Substitutions in a minibinder against a SPOR domain-containing protein

The target is a SPOR domain-containing protein from Xanthomonadaceae.

Target sequence: MAAAPKTSPTVPTPAPVPERCASLGPYPARADADAALARIRGQATRSSVREDKDAGVSTFRVMLPNVGDRAAAQALVKRIAAAGIGDYYVIAQGEDNSVALGQYQSRERAERRQASLVSAGFPAQLLPSGTGQSRWWIDVRSASAPTALQGAAGATRQRSLDCSALR

Starting binder sequence: QWRRVEFDRGGDRYVFEYRRARLDDDDDDDTFLVNLRAEPAGDVLEAFKISRENLRFALEDFRRQAVRATGTADTFDVDELLAIMLR

In silico complex, binder last:
Amino acid sequence: MAAAPKTSPTVPTPAPVPERCASLGPYPARADADAALARIRGQATRSSVREDKDAGVSTFRVMLPNVGDRAAAQALVKRIAAAGIGDYYVIAQGEDNSVALGQYQSRERAERRQASLVSAGFPAQLLPSGTGQSRWWIDVRSASAPTALQGAAGATRQRSLDCSALR
Amino acid sequence: QWRRVEFDRGGDRYVFEYRRARLDDDDDDDTFLVNLRAEPAGDVLEAFKISRENLRFALEDFRRQAVRATGTADTFDVDELLAIMLR
């Protein structure tokens, strides 16, 4: 005669179960993050895999792509120089030339440069540049401790996450 | 004063002519005026004003273009050229 244990041992806790949200990673490839998520999925009430495209980026390029042939690119450079703007050179590619307008190790500096160029009438684009690949993260909501999830997922780091980001 | 550094690209000789832009305006001395031309006495192929921070990236792009155009890596070394220009 054995008492059938039921779910009652967890029932006496009527207080709301505080869930915490965390990011686990980084993983070098999406497949690695997917496998790690599968390992912890039973412990998460919400989860998603997120790509950090900037993790593999070493610099940020500001440029005007595809401005036309060489004559068009040179004419554009003359307008840029006449506006008192430095930090430019033509990237020649046959009939599809571009004008490079700066390359920075900081996204914030590149954004500032881009905004300045746009304000001056030059609709420059900001493009990540580098040889690295994206890194991947698992964002989870769970009543389980983030450190336990980190261990089960094999993640080298964990970071606090606002749970509103996981709706 | 303008300085010169010459290099080969695909059997043709080229020169970067450069000086610091500080002499012409109030910008700091980390900005350069640069011309690229073919030797001897060729037309200026490119002329640009560039910060020290961006000079390496420009030279890397020019080197990539040279390798693509000639099919050989027998052209200038970016680190070596940059060290010369920054003296």
């Amino acid at each position: 005669m054995a008492a059938a244990p039921k779910t009652s041992p967890t029932v006496p806790t009527p207080a709301p179960v505080p869930e915490r949200c965390a990011s686990l990673g980084p993983y070098p490839a999406r497949a690695d993050a997917d496998a790690a998520l599968a390992r912890i999925r039973g412990q998460a009430t919400r989860s998603s895999v997120r790509e950090d495209k900037d993790a593999g980026v070493s610099t940020f390029r500001v440029m005007l792509p595809n401005v036309g042939d060489r004559a068009a690119a040179q004419a554009l450079v003359k307008r840029i120089a006449a506006a008192g703007i430095g930090d430019y050179y033509v990237i020649a590619q046959g009939e599809d030339n571009s004008v490079a307008l700066g390359q920075y190790q900081s996204r914030e500096r590149a954004e500032r440069r881009q905004a300045s160029l746009v304000s001056a009438g030059f609709p420059a684009q900001l493009l990540p540049s580098g040889t690295g690949q994206s890194r991947w993260w698992i964002d989870v909501r769970s009543a389980s401790a983030p450190t336990a999830l980190q261990g089960a997922a094999g993640a080298t780091r964990q970071r606090s996450l606002d749970c509103s980001a996981l709706r | 004063q303008w300085r010169r550094v010459e290099f080969d690209r695909g059997g043709d000789r080229y020169v970067f002519e450069y000086r610091r832009a500080r002499l012409d305006d109030d910008d700091d001395d980390d900005t350069f005026l640069v011309n690229l031309r073919a030797e001897p006495a060729g037309d200026v192929l490119e002329a640009f004003k560039i910060s020290r921070e961006n000079l390496r990236f420009a030279l890397e792009d020019f080197r990539r273009q040279a390798v693509r155009a000639t099919g050989t890596a027998d052209t200038f070394d970016v680190d070596e050229l940059l060290a010369i220009m920054l003296r």

Every structure and outcome here is a computational prediction, and none comes from an experiment.

1. What happens with V44→E and D61→I in the binder? Loop residue V44 grazes the target's R70, while D61, in the first helix, forms a salt bridge with the target's R61 and hydrogen-bonds and packs against its Y89. The candidate ranks far lower, with no reliable pose, so the starting design remains the incumbent. Isoleucine can make neither polar bond, a plausible cause, although E44 may contribute.

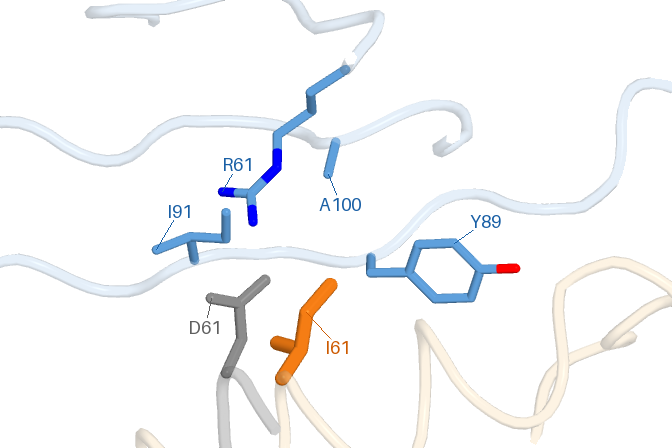
D61→I beside target R61, Y89 and I91, with the old side chain gray, the new one orange and target residues blue. Dashes in these pictures mark polar contacts in a single prediction; a bond that most other predictions lack is treated as absent in the text.

2. How do N54→Y and F57→L fare? In the same helix, N54 hydrogen-bonds to the target's D87 and Q103 backbone and lies against G102, while F57 rests on target T59 and Q103. Predicted binding is sharply reduced, and the binder cannot be placed with confidence. Tyrosine may crowd a snug polar site, or leucine may cover too little surface.

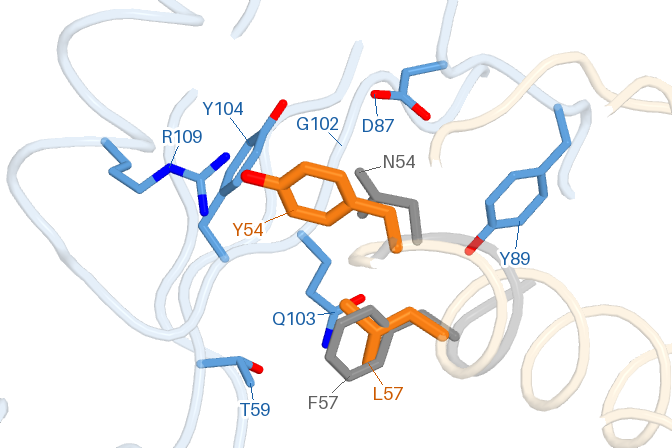
N54→Y and F57→L, overlaid on the earlier pose, near target T59, D87, G102 and Q103.

3. What does E46→K do, where the binder's fourth strand forms a salt bridge with target R70? It ranks far below the incumbent and yields no dependable pose. This lone substitution turns an attractive charge pair into a presumably repulsive one.

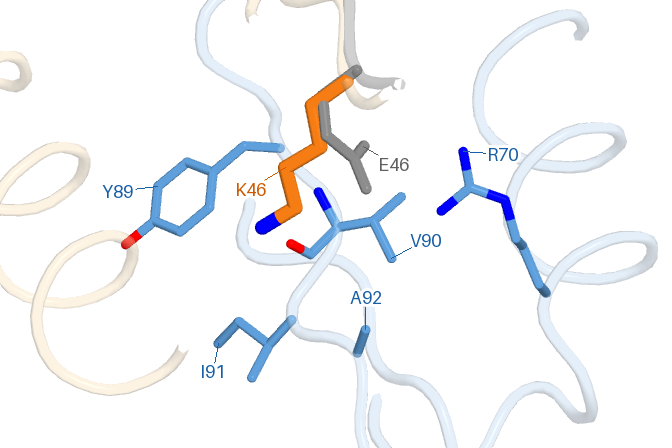
E46→K, overlaid on the earlier pose, with target R70, Y89 and V90.

4. What of A58→F, at a helix position that sits against target Y89? Predicted binding is essentially unchanged, and the substitution is not kept. F58 also rests on Y89, and binder E46 gains a hydrogen bond to target Q74. The ring apparently fits without adding much.

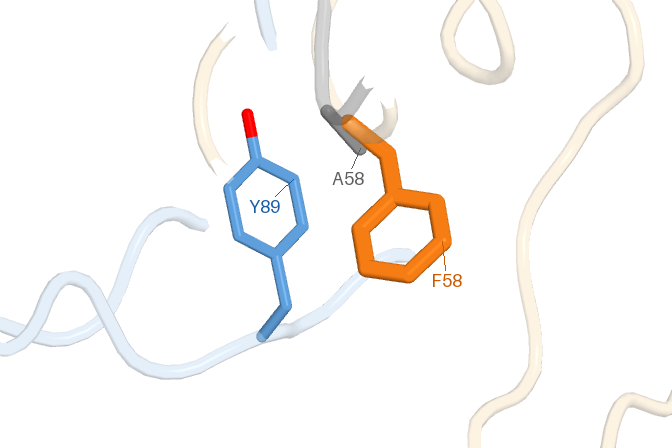
A58→F beside target Y89.

5. How does the binder take I50→R with Q65→M? Strand residue I50 leans on target Y89, and helix residue Q65 just brushes target V90, I91 and A92. The ranking drops steeply, with no convincing pose. A charge in place of the hydrophobic contact with Y89 is a likely cost, though M65 is not tested separately.

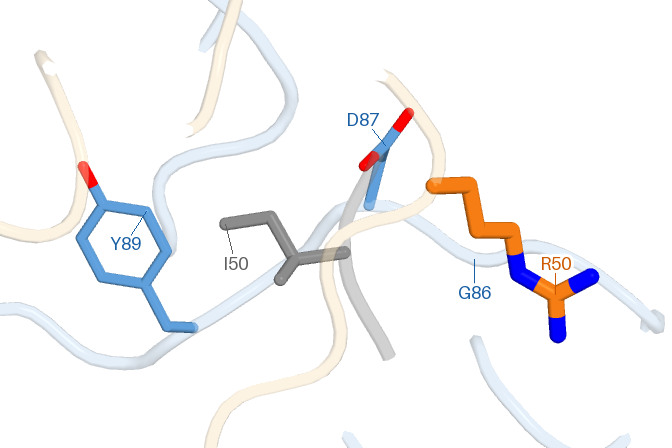
I50→R near target G86, D87 and Y89.

6. What follows from E46→R, again replacing the partner of target R70? This candidate ranks lower. The salt bridge is gone, and R46 only skims target V90. Both positive side chains fare worse than glutamate, which suggests that R70 favors an acidic partner.

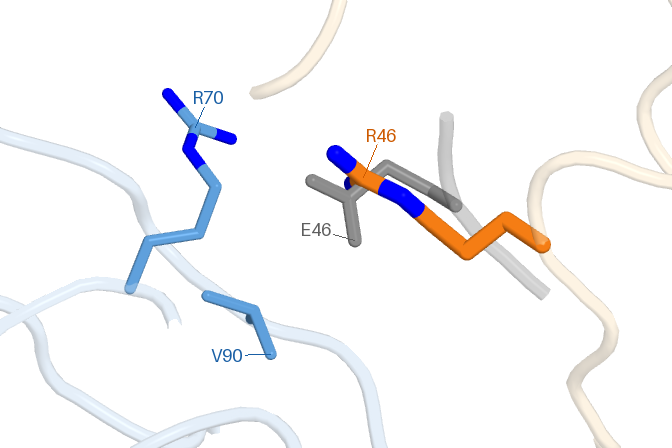
E46→R with target R70 and V90.

7. Where do I50→T, N54→Y and F57→D leave the design? The original residues meet the target at Y89, around D87 and G102, and at T59 and Q103, respectively. Predicted binding falls a long way, and no trustworthy pose emerges. Two hydrophobic side chains turn polar while position 54 grows bulky, and any of these could be responsible.

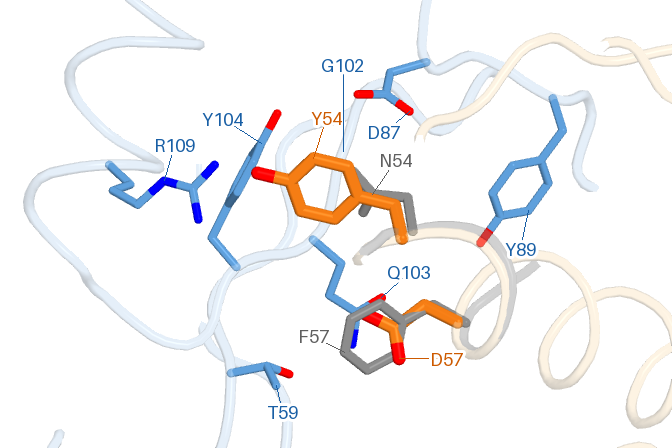
N54→Y and F57→D, overlaid on the earlier pose, near target T59, D87, G102 and Q103.

8. What comes of R56→P and F57→Y in the first helix? R56 has no lasting contact with the target, and F57 covers its T59 and Q103. The candidate ranks higher and becomes the incumbent. P56 likewise stays clear of the target, and Y57 keeps the ring's contacts, while binder D61 now packs against target I91 and binder Q65 against A92. Proline often bends a helix, so the helix may sit differently, but neither substitution can be credited alone.

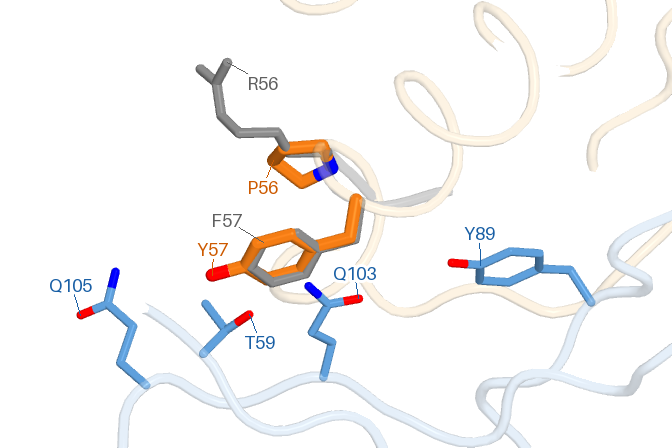
F57→Y and R56→P with target T59, Y89, Q103 and Q105.

9. Does E80→R matter, at a position in the binder's second helix with no persistent target contact? Predicted binding is improved, and R80 is carried forward. The arginine makes no persistent contact either, so the interface does not explain the gain.

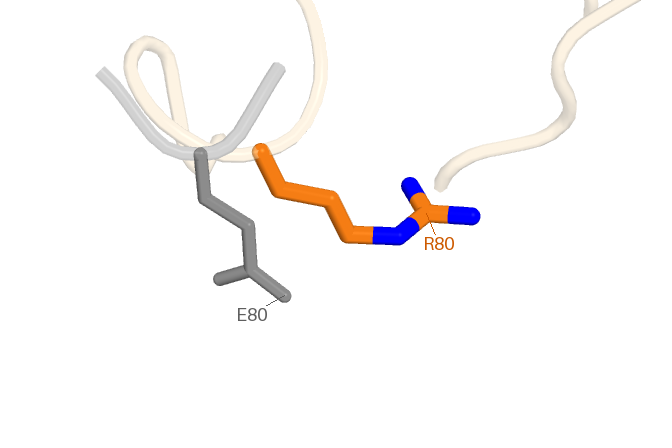
E80→R, with no target residue near enough to draw.

10. How do D43→S, N54→Q and Q65→E work together? Loop residue D43 has no stable target contact, N54 bonds to the target's D87 and Q103 backbone, and Q65 lies by its A92. The result ranks higher, and all three pass into the new incumbent. S43 remains off the interface. Q54 gives up the bond to D87 but keeps the one to Q103, packing against both and G102. E65 lies along I91 and A92 and hydrogen-bonds to the A92 backbone, while binder L45 adds a backbone hydrogen bond to target Q74. A closer polar fit may account for the gain, though the individual shares are unknown.

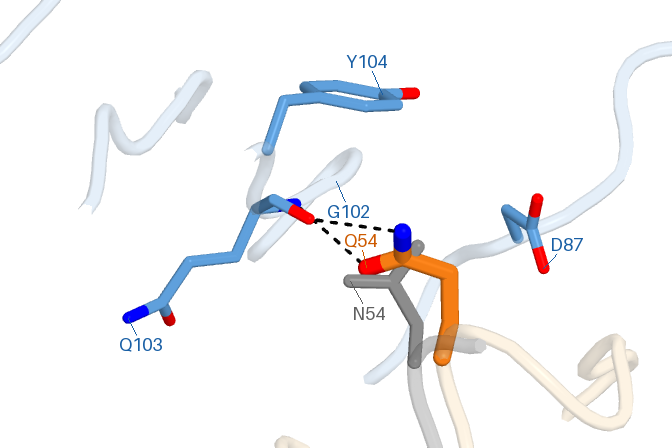
N54→Q among target D87, G102, Q103 and Y104.

11. What is the effect of E53→D with F62→W in the first helix? E53 forms a salt bridge with target R109, and F62 presses on target Y89. Predicted binding is reduced. D53 holds no regular contact, W62 only grazes Y89 and V90, and binder R68 loses a hydrogen bond to the target's A92 backbone. Aspartate is probably too short to reach R109, and tryptophan may be too large to nestle against Y89.

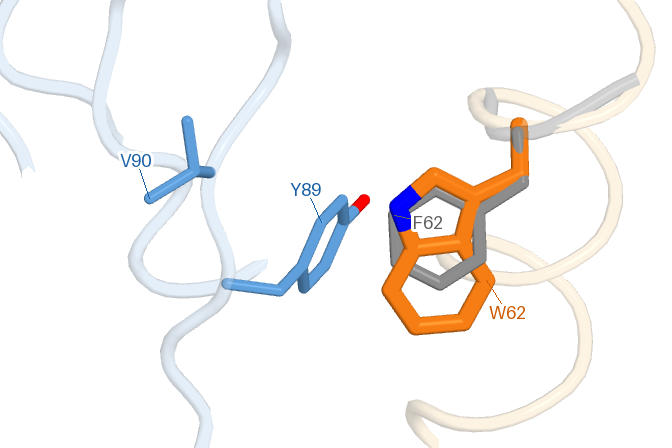
F62→W beside target Y89 and V90.

12. What about A47→W together with A58→F? Strand residue A47 lightly touches target V77 and Y88, and A58 meets Y89. The pair ranks much lower. W47 hardly reaches Y88, and F58 stays on Y89, but binder L45 loses its backbone bonds to target R70 and Q74, and E46 its salt bridge. The added bulk may pry this part of the strand away. F58 was neutral alone, but in an earlier design, so W47 cannot take all the blame with certainty.

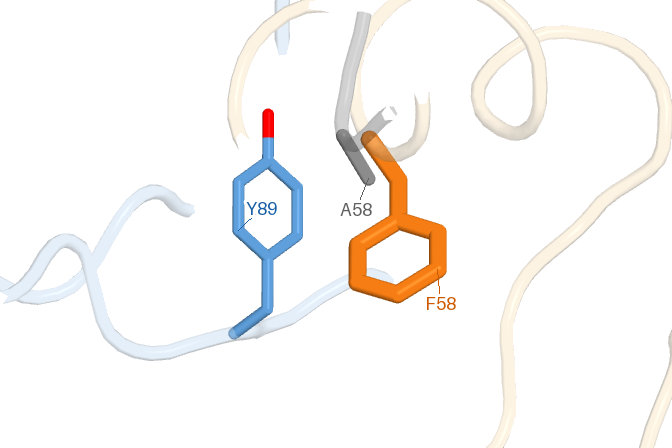
A58→F next to target Y89.

13. And if A58→F, at the Y89 contact, comes with E53→H, at the salt bridge to target R109? Predicted binding is greatly reduced. H53 finds no lasting partner, F58 rests on Y89, and the bonds from binder L45 and E46 to R70 and Q74 disappear again. Losing the acid probably costs something, and the repeated loss along the strand hints that F58 suits this incumbent less well than it did the starting design.

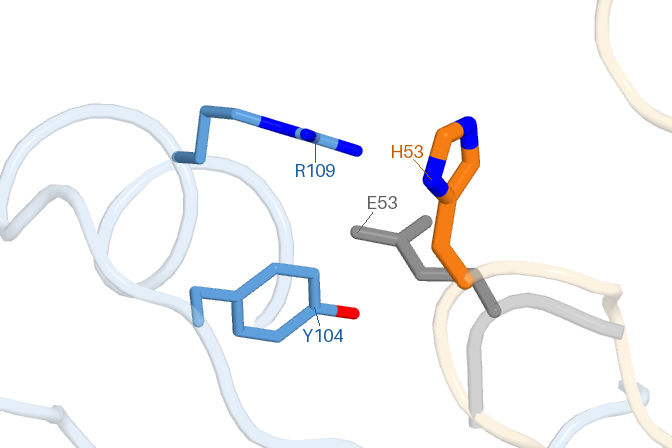
E53→H near target Y104 and R109.

14. How does the combination L45→Y, Q54→T and D61→Q perform? L45 bonds through its backbone to target R70 and Q74, Q54 bonds to the Q103 backbone, and D61 engages target R61, Y89 and I91. It lands far below the incumbent. Y45 lies on Y89 and A92 instead, T54 bonds to D87 but leaves G102 and Q103, and Q61 keeps its packing without its polar bonds. Binder F48 gains a backbone bond to D87 but leaves Y89, and binder K49 parts from Y88. The strand pairing seems to slip, though no single cause can be isolated.

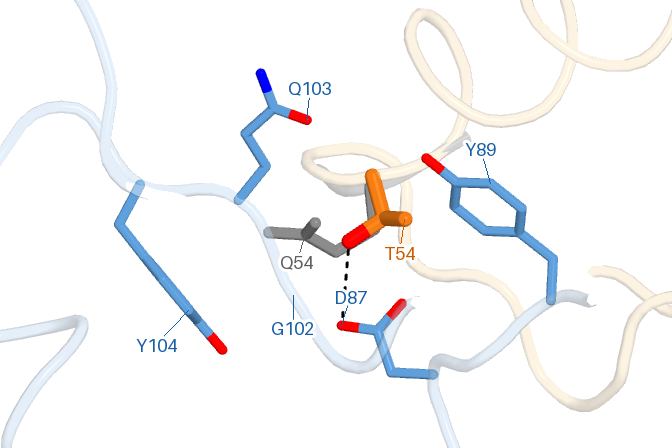
Q54→T among target D87, Y89, G102 and Q103.

15. What does F48→H bring, where the strand's phenyl ring lies against target Y88 and Y89? The candidate ranks lower. H48 keeps no consistent contact, binder L45 trades its bonds to R70 and Q74 for packing on Y89, and binder K49 leaves target G86. The larger, less polar ring probably helps seat the whole strand.

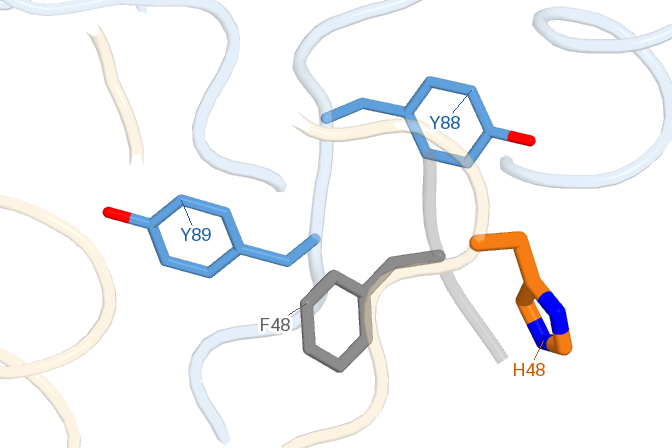
F48→H beside target Y88 and Y89.

16. How do F48→M and E65→Y compare with the incumbent? F48 contacts target Y88 and Y89, while E65 lies against I91 and A92 and bonds to the A92 backbone. Predicted binding is reduced. M48 scarcely meets Y88, and Y65 retains only packing on A92. Binder L45 loses its bond to Q74, and K49 its packing on G86 and Y88. Flexible methionine seems a poor stand-in for the ring, although the lost bond at position 65 may also count.

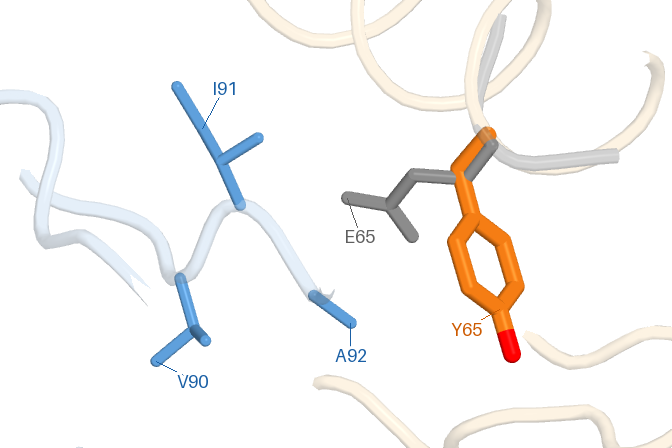
E65→Y with target V90, I91 and A92.

The best design overall is candidate 10, which carries D43→S, N54→Q, R56→P, F57→Y, Q65→E and E80→R. It ranks far above the start, and its interface is predicted with confidence.

Final binder sequence: QWRRVEFDRGGDRYVFEYRRARLDDDDDDDTFLVNLRAEPAGSVLEAFKISREQLPYALEDFRREAVRATGTADTFDVDRLLAIMLR

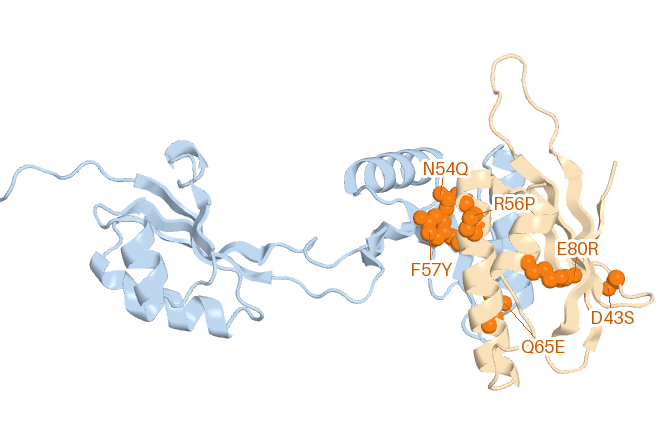
The final complex, with the target pale blue, the binder pale orange and side chains that differ from the start as orange spheres.

What, then, does this target want? The predictions favor a binder strand that pairs through K49's backbone with target D87 and Y88, supported by hydrogen bonds from L45 and S51. They favor hydrophobic side chains around target Y89: phenylalanine at binder positions 48 and 62, isoleucine at 50, and alanine at 58, where extra bulk brings no gain. The target's arginines are best met by acids, with binder E46 facing R70, E53 facing R109 and D61 facing R61. Along the helix, the preferred design has an amide at 54 and an aromatic ring at 57 beside target Q103, with E65 and R68 bonding to the A92 backbone.

The clearest things to avoid are a positive charge at binder position 46 and histidine in place of F48. With less certainty, because these changes come in combination, the predictions also disfavor shortening or neutralizing the acid at 53, removing the acid at 61, making 50 polar, dropping the ring at 57, and putting larger aromatic side chains at 45, 47, 54, 62 or 65.